A nanobody against a Prasinovirus adenosylmethionine decarboxylase

The nanobody covers a mostly helical surface of adenosylmethionine decarboxylase from an unclassified Prasinovirus, where hydrophobic side chains lie among charged ones. The structures and binding effects described here are a model's estimates, presumably reasonable but never measured.

Target sequence: MKHLIGLLEDCEIKTIQELDERMTRVAKFCEFTVVSQAFHQFEPFGATGVLVLAESHFSAHTYPEHRKVYLDVFCCSADFDPKKCAKIIEIIFGGKLEWQVVIR

Starting nanobody: QVQLVESGGGLVQAGGSLRLSCAASGSDLVFFAAGWYRQAPGKERELVAAIGARGGKTYYADSVKGRFTISRDNAKNTVYLQMNSLKPEDTAVYYCAAHPRDTPYLYWGQGTQVTVSS

Numbering runs sequentially along each chain, without an antibody scheme. The covered surface includes the target's Arg25, Lys28 and Phe29 on one helical stretch and Ile88, Ile91 and Ile92 on another. All mutations are in the nanobody, each mutant is built on the running best, and the starting design holds that place at first.

What happens with arginine in place of Gly35 and tyrosine in place of Thr58? Prediction: The mutant ranks far lower. The original residues only graze the target's Phe29 and Ile91, respectively, and the mutant has no reliable docking. Arginine may be too bulky for the glycine's space.

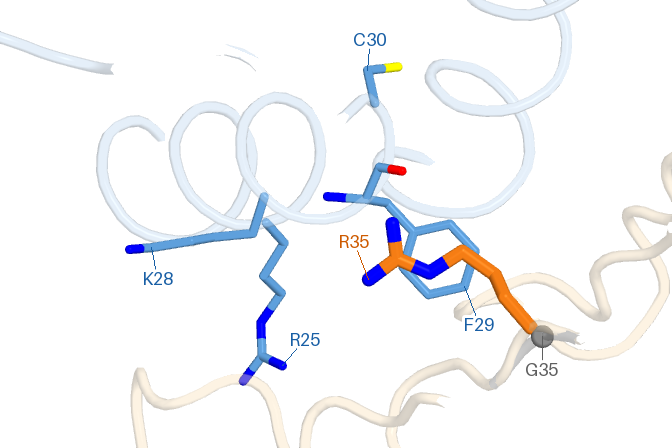
Arginine at 35 (orange) and the original glycine (gray), overlaid on the earlier pose near target Arg25, Lys28 and Phe29 (blue). Only one of the repeated predictions is pictured each time, with dashes for its possible hydrogen bonds; the description keeps to bonds found in a majority of the models.

How does tyrosine in place of Ile51 fare, with asparagine in place of Pro100? Prediction: Predicted affinity decreases sharply. Ile51 in CDR2 brushes the target's Ile91, while the backbone of Pro100 in CDR3 hydrogen-bonds to its Arg25. The mutant's placement is too uncertain to show which change matters.

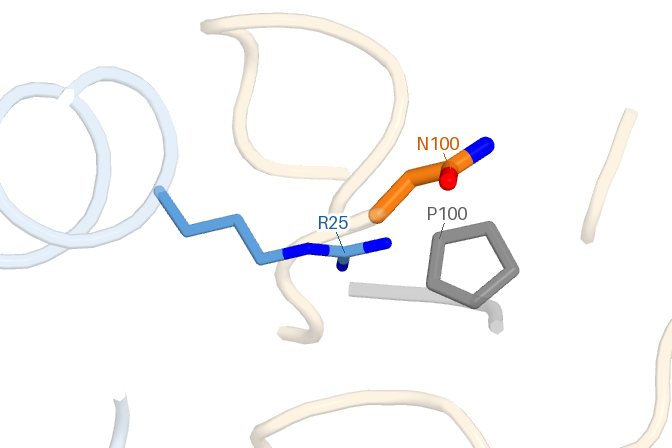
Asparagine at 100, overlaid on the earlier pose beside target Arg25.

What about tyrosine in place of Phe32 and arginine in place of Tyr59? Prediction: This pair ranks much worse. Phe32 rests against the target's Arg22, Arg25 and Ile92, and Tyr59 against its Lys84 and Lys87. No dependable complex emerges, perhaps because arginine brings positive charge to those lysines.

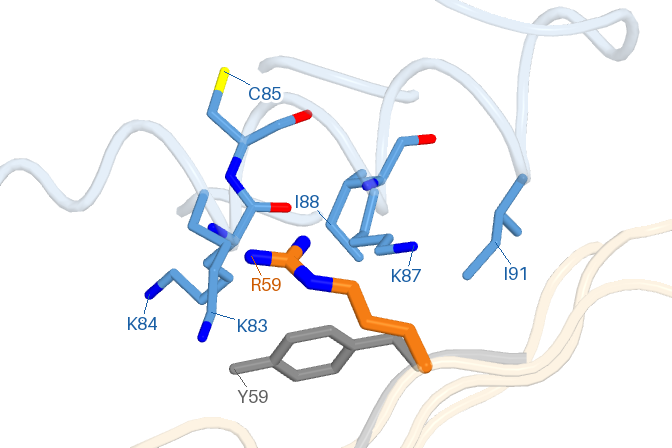
Arginine at 59, overlaid on the earlier pose near target Lys84 and Lys87.

And tyrosine in place of Phe32 with aspartate in place of Ala50? Prediction: The modelled interface deteriorates badly. Ala50 sits against the target's Phe29, where burying a carboxylate would probably be costly. The new contacts cannot be read, and the shared tyrosine could also be responsible.

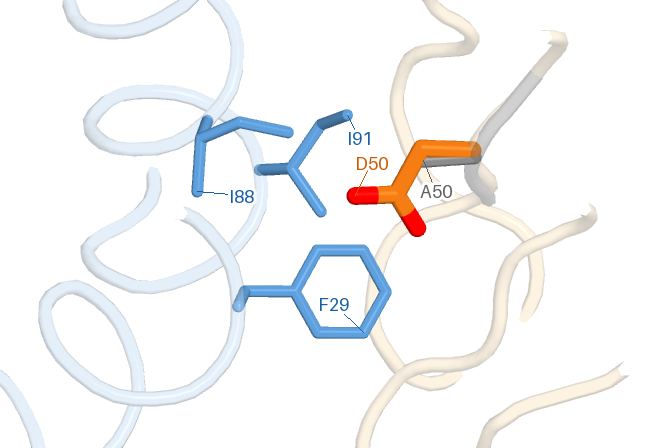
Aspartate at 50, overlaid on the earlier pose near target Phe29, Ile88 and Ile91.

How do leucine in place of Phe32 and methionine in place of Ile51 compare? Prediction: By the model, the mutant is far less likely to bind. Both positions stay hydrophobic near the target's Ile92 and Ile91, yet the docking becomes uncertain. The old contacts do not explain this.

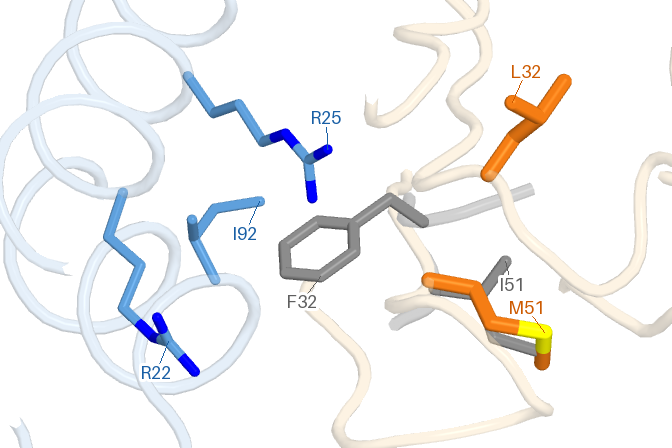
Leucine at 32 and methionine at 51, with target Arg22, Arg25 and Ile92.

What follows from isoleucine in place of Ala50 and arginine in place of Tyr59? Prediction: The ranking falls steeply, and the model cannot settle on a placement. Isoleucine suits the target's Phe29 chemically but may not fit alanine's space, while arginine again faces the target's lysines.

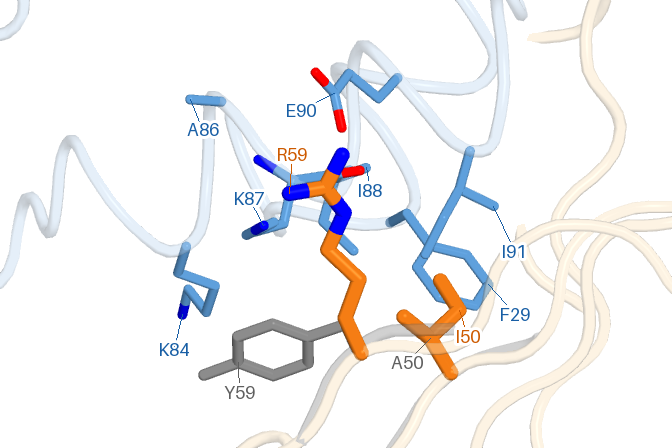
Isoleucine at 50 and arginine at 59, overlaid on the earlier pose near target Phe29, Lys84 and Lys87.

What do lysine in place of Ala33 and methionine in place of Ala50 do? Prediction: Predicted affinity decreases greatly. Ala33 lightly touches the target's Phe29, Ile91 and Ile92, beside Ala50. Long side chains, one charged, plausibly crowd this hydrophobic patch, though no trustworthy structure confirms it.

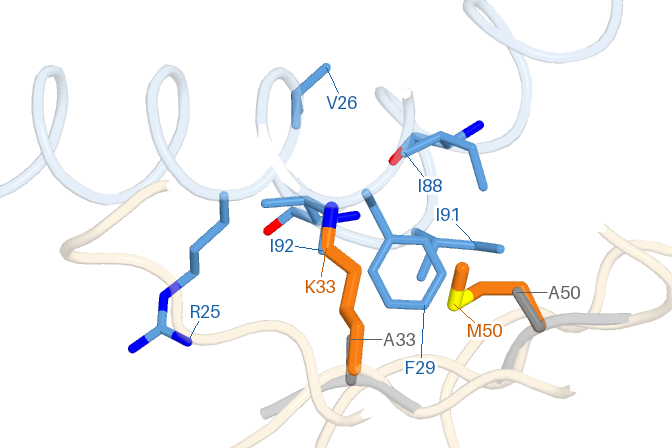
Lysine at 33 and methionine at 50, overlaid on the earlier pose near target Phe29, Ile91 and Ile92.

What if there is tryptophan in place of both Ala50 and Asp102? Prediction: The mutant ranks far worse, with its docking unresolved. Asp102 only skims the target's Arg25. Every replacement tried for Ala50 is larger and accompanies a steep fall, suggesting limited room against the target's Phe29.

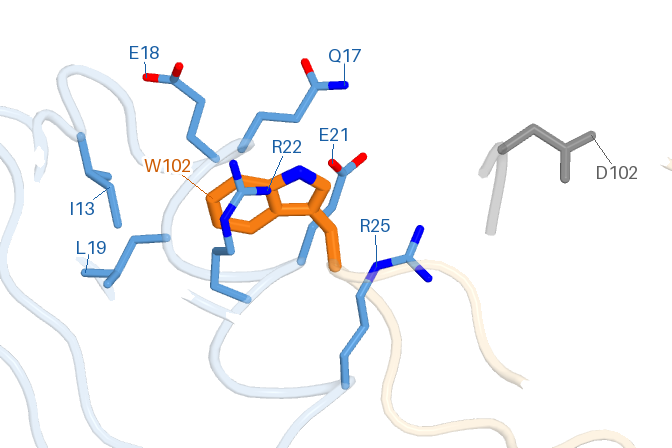
Tryptophan at 102, overlaid on the earlier pose near target Glu21, Arg22 and Arg25.

How does valine in place of Gly35 fare, with lysine in place of Arg101? Prediction: Binding is much less likely, by the model, and no clear complex forms. Arg101 hydrogen-bonds to the target's Arg25 through its backbone, which lysine could also do. Crowding at position 35, near the target's Phe29, is the likelier explanation.

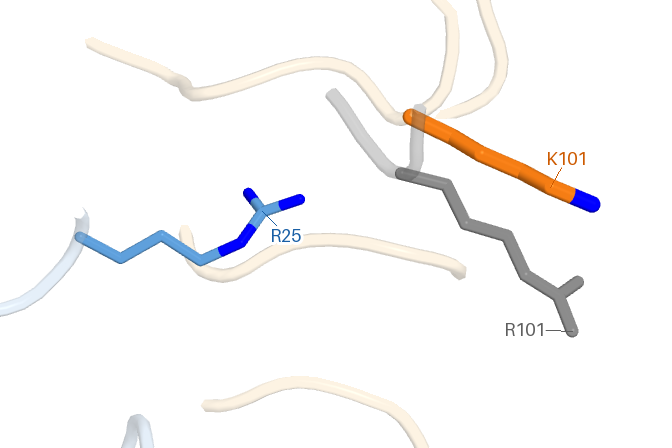
Lysine at 101, overlaid on the earlier pose beside target Arg25.

What about tryptophan in place of Ile51 and glutamine in place of Tyr59? Prediction: The modelled interface deteriorates severely, leaving no credible placement. Glutamine adds no charge near the target's Lys84 and Lys87, so losing tyrosine's ring may matter in itself. Tryptophan could equally disturb CDR2.

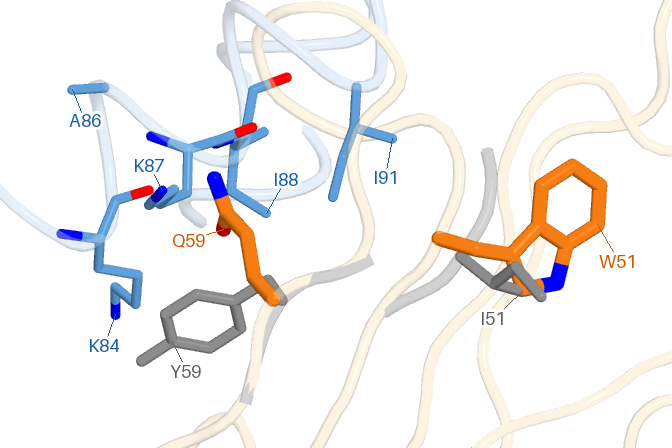
Tryptophan at 51 and glutamine at 59, overlaid on the earlier pose near target Lys84, Lys87 and Ile91.

What comes of histidine in place of Lys57 and tryptophan in place of His99? Prediction: The mutant ranks far lower. Lys57 lies along the target's Glu90, Ile91 and Gly94 and hydrogen-bonds to its Gly95 backbone, while His99 nestles among its Arg25, Lys28 and Phe29. The new geometry is uncertain, but histidine may be too short and tryptophan too large.

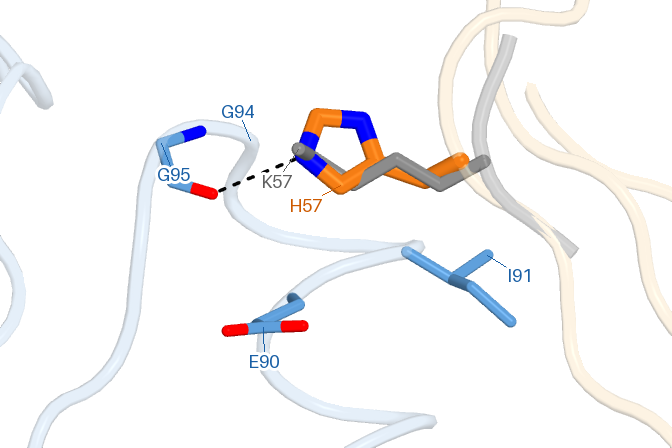
Histidine at 57, with target Glu90, Ile91, Gly94 and Gly95.

How do valine in place of Ala34 and tryptophan in place of Pro104 compare? Prediction: Predicted affinity decreases markedly. Ala34 just reaches the target's Phe29, and Pro104 leans on its Thr24. Added bulk at either site might explain why the nanobody no longer docks convincingly.

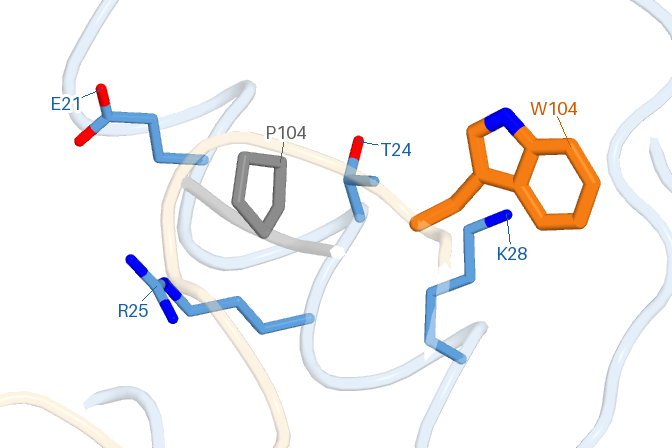
Tryptophan at 104, overlaid on the earlier pose near target Glu21, Thr24, Arg25 and Lys28.

What happens with threonine in place of both Pro104 and Tyr105? Prediction: The mutant ranks higher and becomes the running best. Where proline meets only the target's Thr24, Thr104 also reaches its Glu21 and Arg25 and makes a backbone hydrogen bond to its Lys28. Position 105 goes from no stable contact to brushing that lysine. Smaller or less rigid residues may let CDR3 settle against the helix, though neither mutation is tested alone.

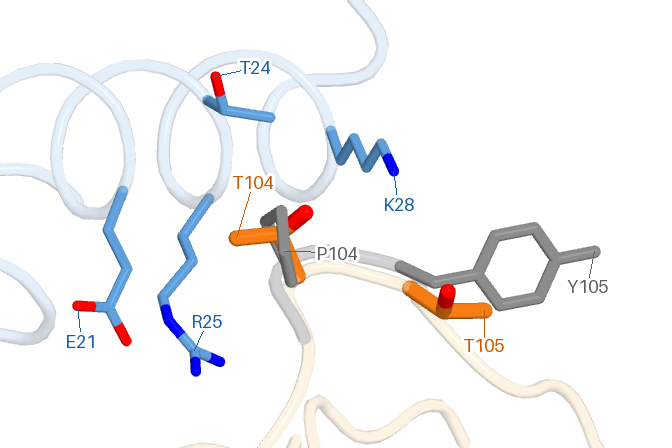
Threonines at 104 and 105, with target Glu21, Thr24, Arg25 and Lys28.

What do isoleucine in place of Arg101 and tyrosine in place of Asp102 do? Prediction: The modelled interface deteriorates greatly. Position 101 loses its backbone hydrogen bond to the target's Arg25, and neither new residue makes steady contact. The nanobody's Ala50 also leaves the target's Phe29. The original polar pair may help shape the loop.

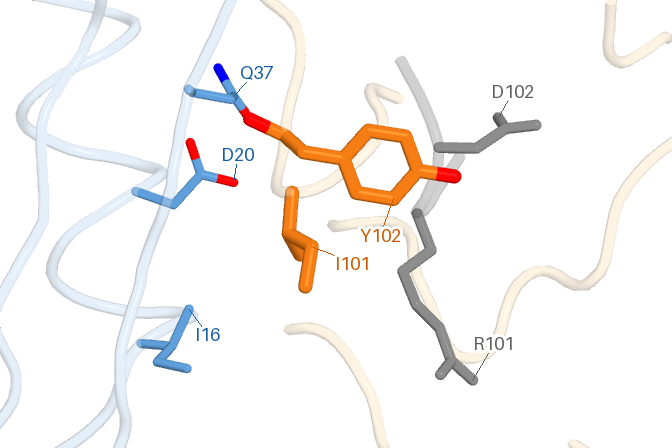
Isoleucine at 101 and tyrosine at 102, with the old binder overlaid on the new pose near target Ile16, Asp20 and Gln37.

What about serine in place of Gly52 and phenylalanine in place of His99? Prediction: Predicted affinity increases, and both mutations join the running best. Ser52 presses against the target's Ile91, which glycine only grazes. Phe99 gives up histidine's hydrogen bond to the target's Arg25 backbone, but keeps its packing partners and adds Ile92. The nanobody's Ala33 takes over from Ala50 against the target's Phe29. Fuller coverage of the hydrophobic patch probably outweighs the lost bond.

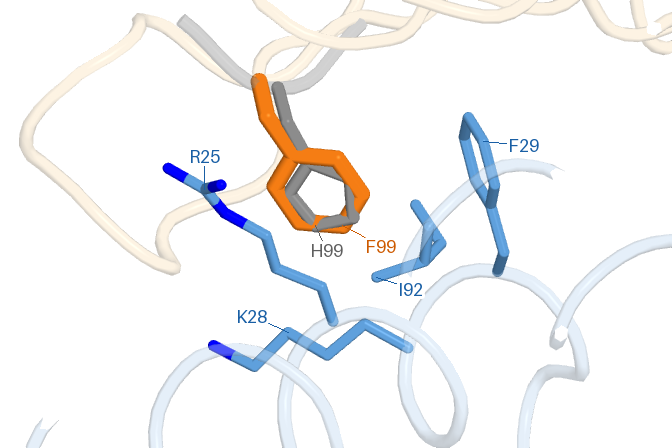
Phenylalanine at 99, with target Arg25, Lys28, Phe29 and Ile92.

How does aspartate in place of Phe32 fare, with methionine in place of Pro100? Prediction: The mutant ranks better and replaces the running best. Asp32 loses the ring's contact with the target's Ile92 but forms a salt bridge with its Arg25, something tyrosine and leucine cannot offer. Met100 keeps the backbone hydrogen bond to that arginine. The salt bridge is a plausible, though unisolated, cause. Meanwhile, the nanobody's Thr104 leaves the arginine, and its Asp102 nears the target's like-charged Glu21.

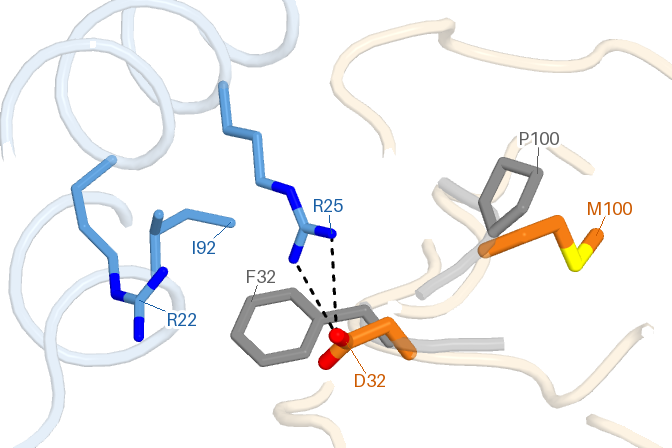
Aspartate at 32 and methionine at 100, with target Arg22, Arg25 and Ile92.

What follows from proline in place of Ala33 and leucine in place of Phe99? Prediction: The mutant ranks lower, so the running best stands. Pro33 extends alanine's contact with the target's Phe29 to its Ile91 and Ile92, but Leu99 loses its hold on the target's Lys28 and Ile92. The nanobody's Leu47 and Ala50 regain the target's Phe29, while Ser52 and Thr104 slip from its Ile91 and Glu21, respectively. Leucine may underfill the ring's space, or proline may shift CDR1.

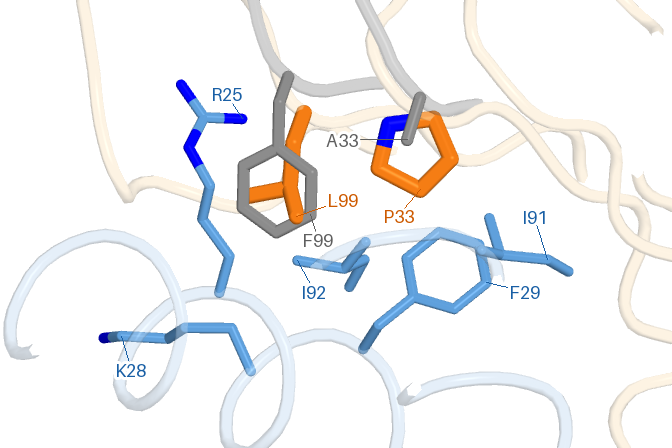
Proline at 33 and leucine at 99, with target Arg25, Lys28, Phe29, Ile91 and Ile92.

The best design overall carries Asp32, Ser52, Phe99, Met100, Thr104 and Thr105. It ranks far above the start, with a confidently modelled interface.

Final nanobody: QVQLVESGGGLVQAGGSLRLSCAASGSDLVFDAAGWYRQAPGKERELVAAISARGGKTYYADSVKGRFTISRDNAKNTVYLQMNSLKPEDTAVYYCAAFMRDTTTLYWGQGTQVTVSS

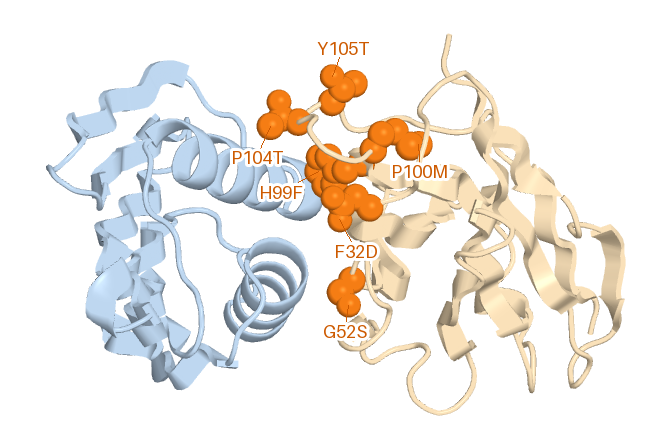
The final complex, with the target pale blue, the nanobody pale orange and the changed side chains as orange spheres.

The predictions favor a binder that surrounds the target's Arg25 and covers the hydrophobic patch beside it. In the nanobody, that means aspartate at 32, backbone hydrogen bonds from 100 and 103, phenylalanine at 99, a small serine at 52 and a compact threonine at 104. Around these, the nanobody's Lys57 and Tyr59 hold the other helical stretch, Leu47 meets the target's Ile88, Leu106 its Lys28 and Phe29, and framework Tyr37 and Arg45 its Glu31.

The predictions disfavor enlarging the nanobody's positions 33 to 35 or 50 near the target's Phe29, replacing its Ile51 or Tyr59, and putting large hydrophobic residues at the CDR3 tip in positions 101 and 102. Because every mutation comes paired with another, these preferences remain inferences.